Seventeen Mutants of a Nanobody Against a CDI Immunity Protein

Our target today is a CDI immunity protein domain-containing protein from Bacillales, and the sequence we use may be one domain of it. In contact-dependent growth inhibition, immunity proteins protect a cell from toxins delivered by its neighbors. Everything you will hear about structure or binding is a computed prediction; nothing here has been measured.

Target sequence: MDNEIYYVKDTQEKVKNMEAYYNTLGYGYFLEALNEFKNGKGFGIGYTSCYFATECTPNDEEYFGDTGVNFTTTPPVTGTEVHSIVDYKVFFEYLLKIAQEYLSIFPEDKLIVEGDLAQIKKRLGIEIRK

The site centers on a target strand running from F43 to Y51, with G42 just before it. It is rich in glycine and has aromatic rings at F43, Y47 and Y51. Around it lie T24 and Y29 on one side, the acidic residues E55, D60 and E62 on another, and M1, P76 and V77 in loops. So the surface offers nonpolar patches, exposed backbone and negative charge.

The binder is a nanobody, numbered sequentially along its chain rather than by an antibody scheme.

Starting binder sequence: QVQLVESGGGSVQPGGSLRLSCVVSGYTLSKLQPGWFRQVPGKGLEWVSGIDNFIGGTYYADSVKGRFTISQDNAKNTVYLQMNSLKPEDTAMYYCAARPVVSSPIYSKDYWGKGTQVTVSS

This is the structural model for those sequences.
Amino acid sequence: MDNEIYYVKDTQEKVKNMEAYYNTLGYGYFLEALNEFKNGKGFGIGYTSCYFATECTPNDEEYFGDTGVNFTTTPPVTGTEVHSIVDYKVFFEYLLKIAQEYLSIFPEDKLIVEGDLAQIKKRLGIEIRK
Amino acid sequence: QVQLVESGGGSVQPGGSLRLSCVVSGYTLSKLQPGWFRQVPGKGLEWVSGIDNFIGGTYYADSVKGRFTISQDNAKNTVYLQMNSLKPEDTAMYYCAARPVVSSPIYSKDYWGKGTQVTVSS
């Protein structure tokens, strides 16, 4: 495969691509994706995916650095493979927003969702400051 | 064991038609993102067409749009490429390929067939 990869530089475009991932994921796969995230693993659906820097070493083709979450979209949705890398804080803040939206519709999943979010926060080293 | 087996290639005159088939075994086709790629010797791999089984829809490279039609038959676990109005530049090895709809970005692999030759010449 000789496809080139486009790395998004604009912060607003990165956020839009992250939003598009969750729109594709919808509510139907949210709990499954969340479970993978708490285990430090990415999750792909259709032609979009995300994965964590901690899943790769510098020798891996998928390596993009030592930190962050890479949101990818592939052809045919885009003309080339597009990578949008966000830091863990941006990733987690947006995940909280989506989780709140999910729980507004499926409140019965509150314990599972909040438990998974706590484990993700701990794994990513995101500390609450008072 | 996932296998993709293409058939239906051959030689045809310009303006002719061919229909390629890709039989999938070892995986339910409706849970895959199938597509067709082609390669001319000495050149890179070119995406031709694909089906999005998650959100729905069919997609085509500009070079084949209006001439090629992708479809699938889930009961036969088979992907098709109907190729009409064939041109000499369509001559290539055609590959069936597929990615799972639900995937691990690091650990999932794309599945590939061995290809079928299409030759368009006078």

In the starting model, CDR3 does much of the work. Binder residues V101 and S103 pair backbone to backbone with target G46 and G44, while V102, P105 and I106 lie against the strand and its surroundings. From CDR1, Q33 touches G46 and Y47. From CDR2, F54 covers T24, Y29 and I45, D52 meets Y47, and Y59 meets P76. This design is our first reference.

The first mutant carries F54V in CDR2 and S104R in CDR3. It is predicted to improve binding, so it becomes the reference. F54 had reached T24, Y29 and I45; V54 keeps T24 and I45 but gives up the tyrosine. R104 sits near target K41, a like charge that should not help by itself. Elsewhere, R99 gains a hydrogen bond to T74. Perhaps a compact nonpolar side chain is enough at position 54, but the pair doesn't tell us which mutation matters.

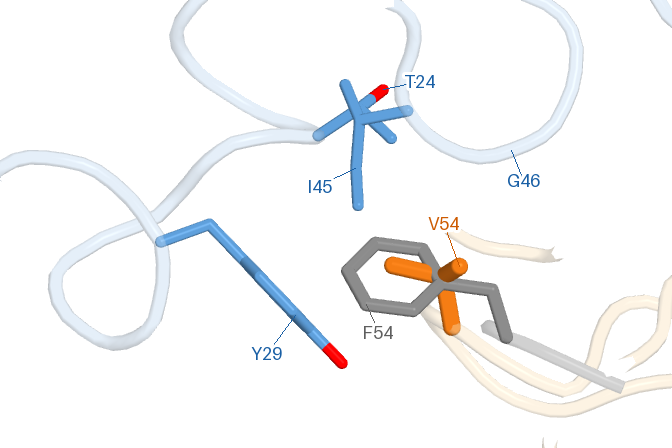
Close-up of F54V with target residues T24, Y29, I45 and G46; the old side chain is gray, the new one orange and the target blue. Each close-up shows one of several predicted models, with close polar atoms joined by dashes; the description keeps to bonds found in a majority of the models.

The next mutant adds three CDR3 mutations: S103F, I106R and K109E. It is expected to help binding, and it is our new reference. F103 keeps the backbone pairing with G44 and adds contact with G44, I45 and S49. I106 had lain against Y51, E55, C56 and E62; R106 keeps most of that, bonds to the backbone of E55 and forms salt bridges with D60 and E62. Position 109 has no steady contact either way. There are losses too, including R99's bond to T74 and Q33's contact with Y47. The added nonpolar surface and the paired charges are both plausible reasons, though the three mutations are not separated here.

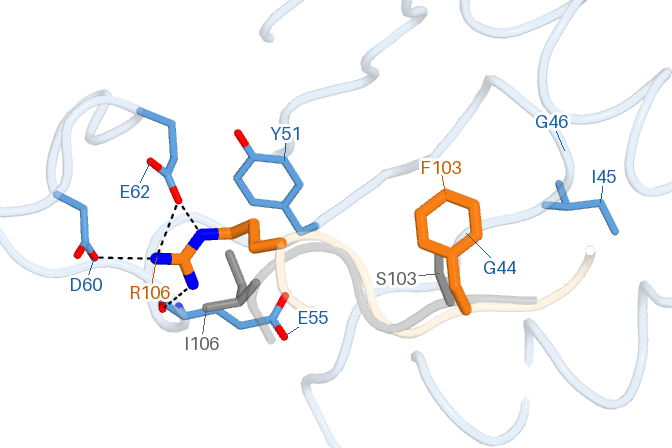
Close-up of I106R and S103F with target residues G44, I45, G46, Y51, E55, D60 and E62.

Now V54L, a single mutation in CDR2. It is predicted to impair binding, and the reference stays. V54 touches T24 and I45, whereas L54 holds only I45. Neighboring I55 also lets go of T24, and Y59 loses V77. R104 gains a salt bridge with E36, which evidently doesn't compensate. The larger side chain seems to fit less well here.

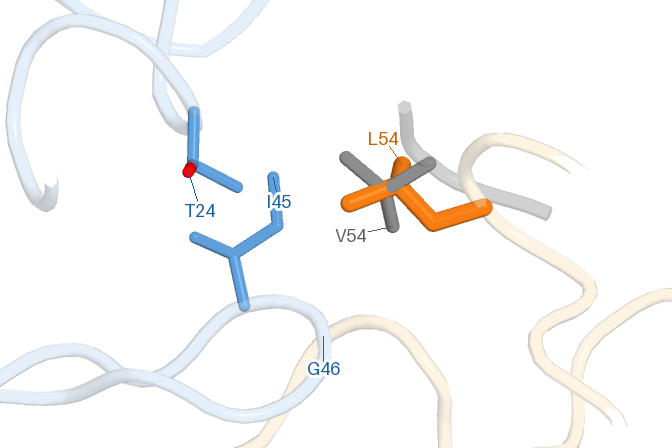
Close-up of V54L with target residues T24, I45 and G46.

V101I, in CDR3, is another small enlargement of a nonpolar side chain. It is predicted to leave binding about the same, so we don't carry it forward. The backbone pairing between residue 101 and target G46 survives intact, and V54 picks up a contact with G46. Since the main interaction at 101 runs through the backbone, it makes sense that a similar side chain changes little.

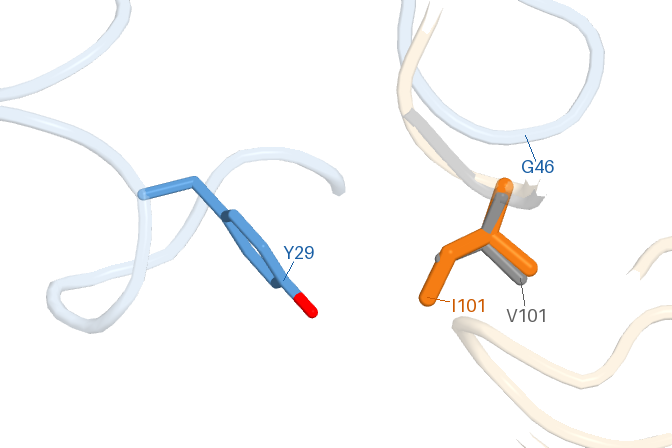
Close-up of V101I with target residues Y29 and G46.

The next mutant combines K31L in CDR1 with V54L in CDR2. It is expected to hurt binding, and we keep the reference. K31 only brushes Y29, and L31 has no steady contact at all. At 54, leucine again keeps I45 and loses T24. V54L alone already carries a predicted penalty, so the pair gives no sign of a rescue by L31, and K31L's own effect remains unknown.

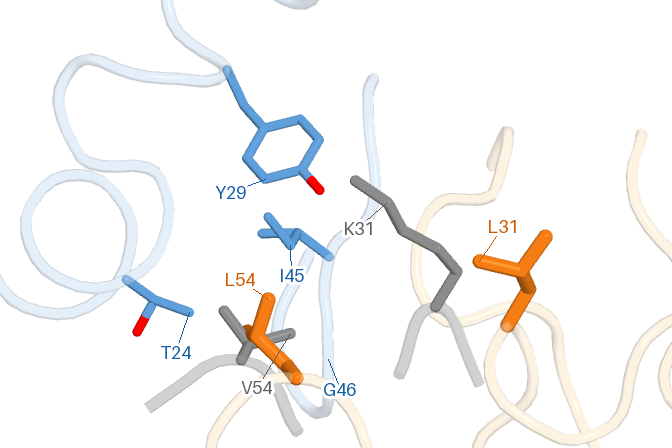
Close-up of V54L and K31L with target residues T24, Y29, I45 and G46.

Here is a triple: I51F in CDR2, with R99T and F103K in CDR3. Binding is predicted to be impaired, and the reference holds. F51 brushes Y47 much as I51 did. R99 had light contact with G46, Y47 and T74, and T99 has none that lasts. K103 keeps the backbone pairing with G44 and bonds to the backbone of G46, but it gives up I45 and S49. Trading an aromatic ring for a charged chain beside I45 may be part of the cost, though three mutations share the result.

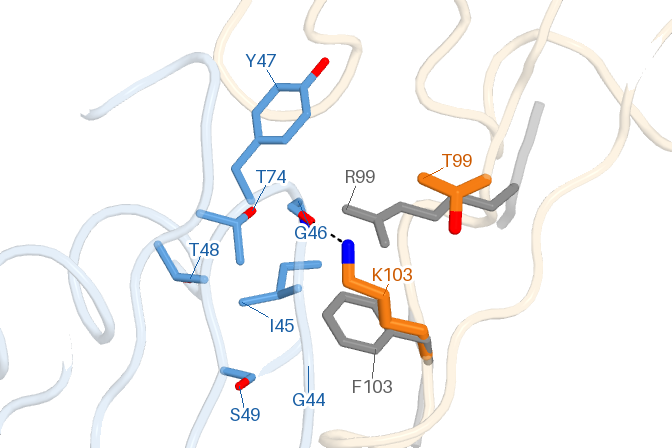
Close-up of F103K and R99T with target residues G44, I45, G46, Y47, T48, S49 and T74.

Staying in CDR3, we take V102G, P105F and R106K together. This mutant is predicted to impair binding badly, so the reference is unchanged. V102 had rested on Y29 and F43, and G102 merely grazes that area. P105 had covered G42, F43, G44, S49 and Y51; F105 keeps G42 and Y51 but turns toward E55, C56 and E62. K106 keeps a salt bridge with D60 but not the one with E62. Losing the nonpolar side chain at 102 is a likely contributor, but the blame can't be divided.

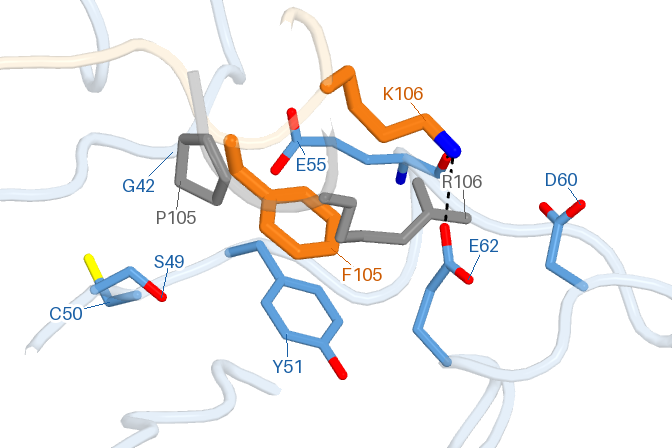
Close-up of P105F and R106K with target residues G42, S49, C50, Y51, E55, D60 and E62.

Next come Q33D in CDR1 and F103S in CDR3. The combination is expected to hurt binding, and it is set aside. D33 actually makes firmer contact with Y47 than Q33 did. S103 keeps the backbone pairing with G44 but loses all the side-chain contact that F103 made with G44, I45 and S49. That lost nonpolar contact is a reasonable suspect, though D33 may also contribute.

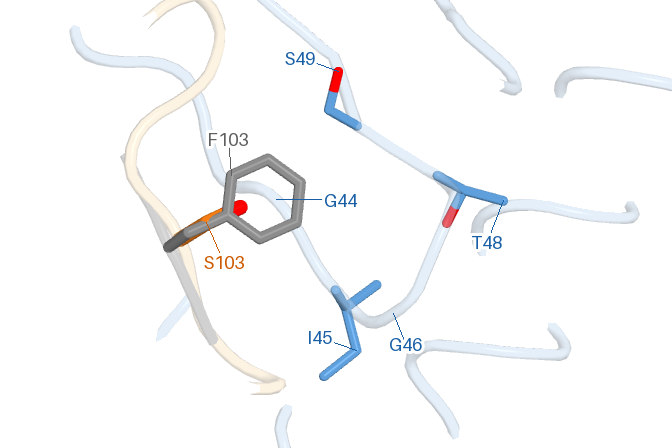
Close-up of F103S with target residues G44, I45, G46, T48 and S49.

This mutant pairs D52Y in CDR2 with V102R in CDR3. A large loss of binding is predicted, and the reference remains. Y52 still meets Y47, as D52 did. R102 keeps Y29 and F43 and even gains a salt bridge with E32. Y59, however, loses both P76 and V77. On paper the new charge pair looks attractive, and the listed contacts don't fully explain so large a drop.

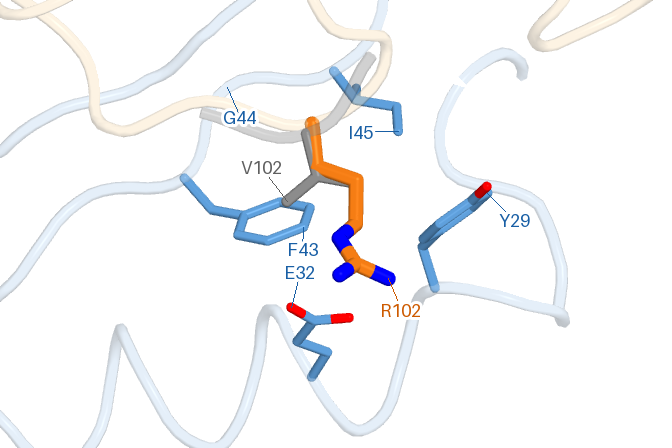
Close-up of V102R with target residues Y29, E32, F43, G44 and I45.

Both mutations now fall in CDR2: D52G and I55M. Binding is again predicted to be much weaker, so we go on from the same reference. G52 only skims Y47, where D52 had a proper contact. M55 still touches T24, just as I55 did. With no side chain, glycine can offer Y47 little, which may account for some of the drop, but I55M is not excluded.

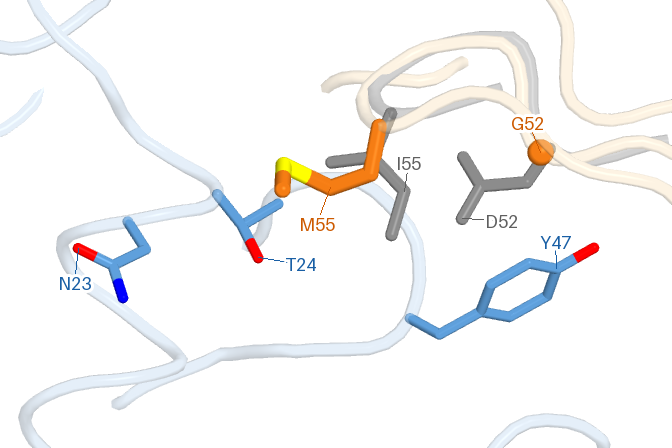
Close-up of I55M and D52G with target residues N23, T24 and Y47.

V54F returns position 54 to the starting design's phenylalanine, this time alone. It is predicted to impair binding, and V54 stays. F54 recovers Y29 while holding T24 and I45, so its own contacts increase. Yet I55 loses T24 and Y59 loses V77. The bulkier ring may gain its extra contact at its neighbors' expense. This also suggests that valine is the better choice at 54 in the present reference.

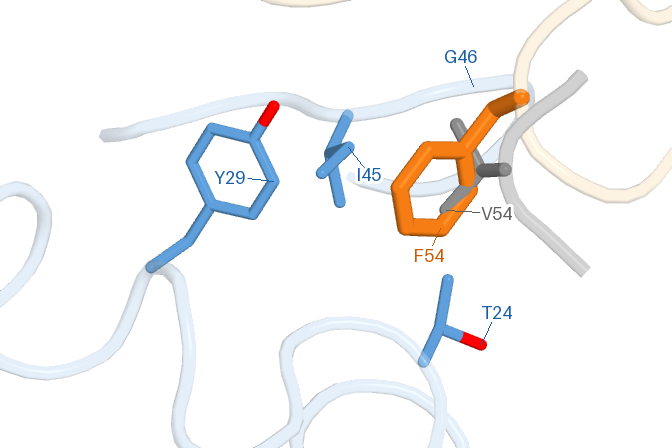
Close-up of V54F with target residues T24, Y29, I45 and G46.

Three CDR3 mutations follow: R99W, F103M and P105G. The mutant is expected to hurt binding severely and isn't carried forward. W99 gains contact with Y47 and a bond to the backbone of G46. M103 retains the backbone pairing with G44 but loses I45 and S49. G105 forms a backbone pairing with G42, yet the broad nonpolar contact of P105 is gone. Less side-chain coverage at 103 and 105 could outweigh the gains at 99, though the three are not separated.

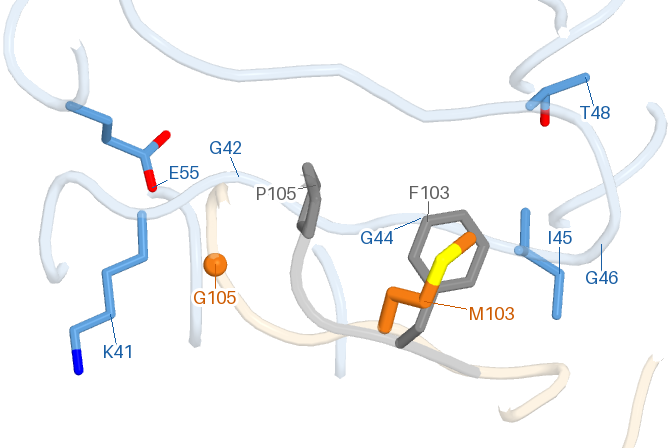
Close-up of F103M and P105G with target residues K41, G42, G44, I45, G46, T48 and E55.

Another triple spans CDR1 and CDR2: Q33Y, V54I and Y59Q. It is predicted to impair binding by a wide margin, and the reference stands. Y33 makes fuller contact with G46 and Y47 than Q33 did. I54 keeps I45 but drops T24, and Q59 loses both P76 and V77. Replacing an aromatic ring with a polar chain next to proline and valine is a plausible weakness, but it can't be singled out.

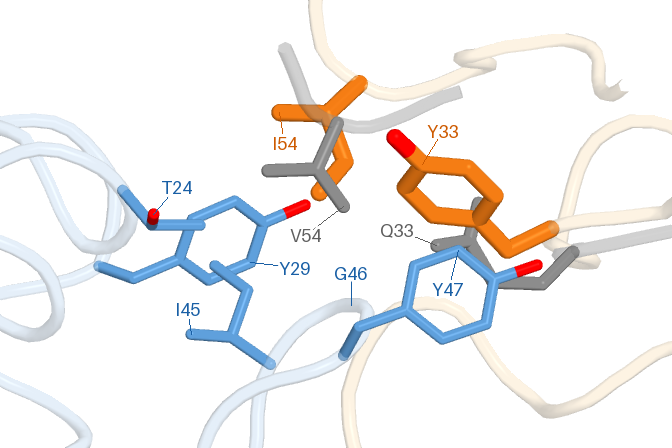
Close-up of V54I and Q33Y with target residues T24, Y29, I45, G46 and Y47.

P105M tests position 105 in CDR3 by itself. It is expected to hurt binding, and proline remains. P105 touches G42, F43, G44, S49 and Y51, while M105 keeps only Y51. R104 gains a salt bridge with E36, without rescuing the mutant. Methionine is nonpolar too, so hydrophobic character alone doesn't seem to be enough; the compact, rigid proline appears to suit this spot better.

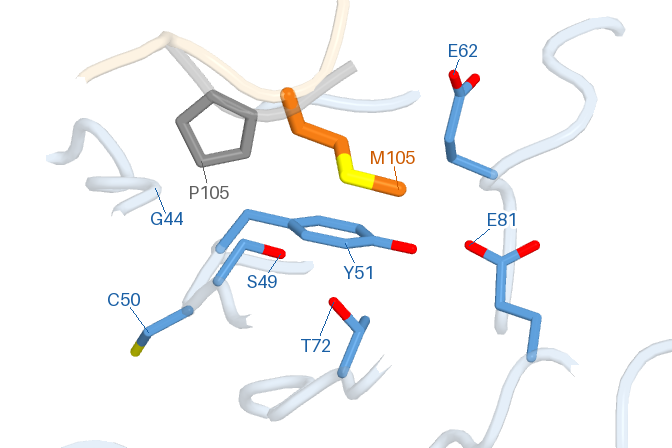
Close-up of P105M with target residues G44, S49, C50, Y51, E62, T72 and E81.

Q33L is a single mutation in CDR1. It is predicted to improve binding and becomes the new reference. Q33 only grazed G46 and Y47, whereas L33 settles firmly against both. R99 also gains a bond to the backbone of G46. A nonpolar side chain probably suits the glycine and the tyrosine ring better than a polar amide does.

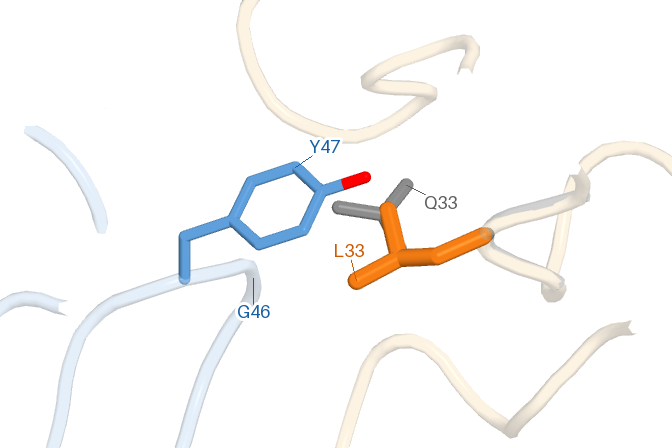
Close-up of Q33L with target residues G46 and Y47.

Then R106G, in CDR3, which removes a whole charged side chain. Binding is predicted to stay about the same, so the reference keeps its arginine. R106 had touched Y51, C56 and E62, bonded to the backbone of E55 and formed salt bridges with D60 and E62. G106 only grazes E62. The contacts don't explain why so much can vanish at so little predicted cost. It is a useful warning against counting interactions.

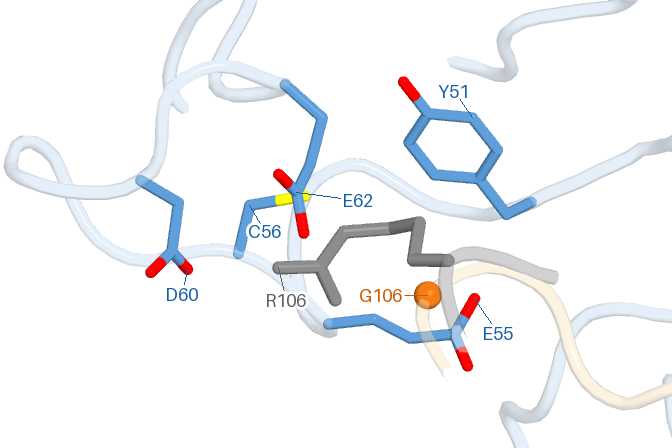
Close-up of R106G with target residues Y51, E55, C56, D60 and E62.

L33P goes back to position 33 in CDR1. It is predicted to impair binding greatly, and L33 is retained. L33 had lain against G46 and Y47; P33 has no steady contact with the target, and R99 loses its bond to the backbone of G46. Proline is nonpolar as well, but it is shorter and more rigid, and here it appears unable to replace leucine's contact.

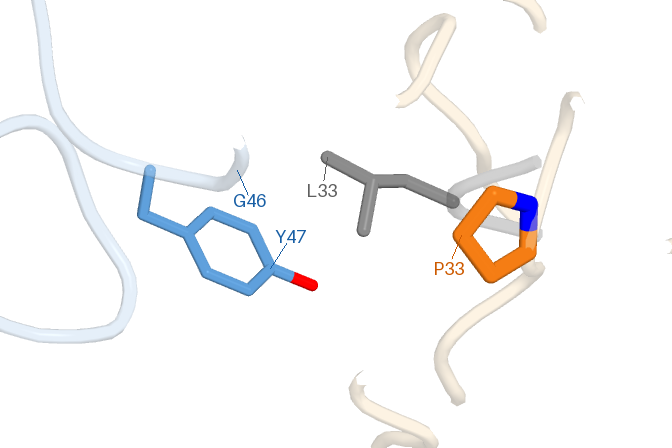
Close-up of L33P with target residues G46 and Y47.

That leaves the Q33L mutant as the best overall. It carries Q33L, F54V, S103F, S104R, I106R and K109E, and it is predicted to bind far better than the starting design.

Final binder sequence: QVQLVESGGGSVQPGGSLRLSCVVSGYTLSKLLPGWFRQVPGKGLEWVSGIDNVIGGTYYADSVKGRFTISQDNAKNTVYLQMNSLKPEDTAMYYCAARPVVFRPRYSEDYWGKGTQVTVSS

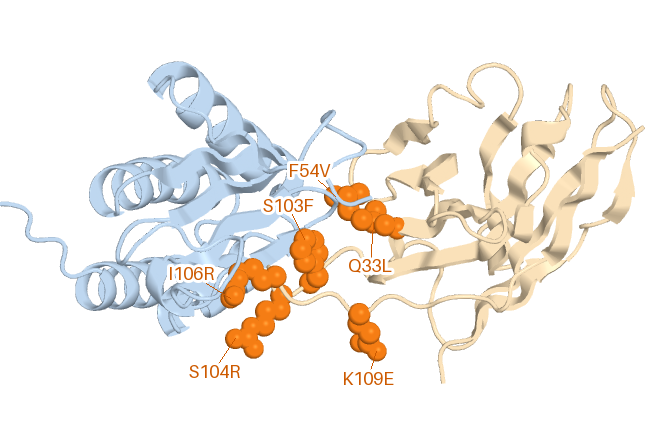
The whole final complex, with the target pale blue, the binder pale orange and the side chains that differ from the start shown as orange spheres.

So what does this target want from a binder? The predictions favor a snug, mostly nonpolar surface along the strand from F43 to Y51, with CDR3 backbone pairing to G44 and G46. The clearest lessons come from single mutations. At 33, leucine is favored against G46 and Y47, and proline is to be avoided. At 54, valine is favored beside T24 and I45, over both leucine and phenylalanine. At 105, proline is favored over methionine. At 101, valine and isoleucine look interchangeable.

Other lessons are more tentative, because the mutations came in groups. Phenylalanine at 103 looks useful against G44, I45 and S49: it arrived in an improved mutant, and lysine, serine and methionine all appeared in weaker ones. Keeping valine at 102, near Y29 and F43, and aspartate at 52, near Y47, also seems prudent, as does keeping tyrosine at 59 for P76 and V77. Arginine at 106 suits the acidic patch of E55, D60 and E62 on paper, but glycine is predicted to do about as well, so that position looks open to change.

Above all, avoid judging a mutation by the contacts it gains. Several mutants here win a new salt bridge or a new aromatic contact and are still predicted to bind less well. Against this target, the predictions favor fit over bulk, and an existing good contact over a new charge.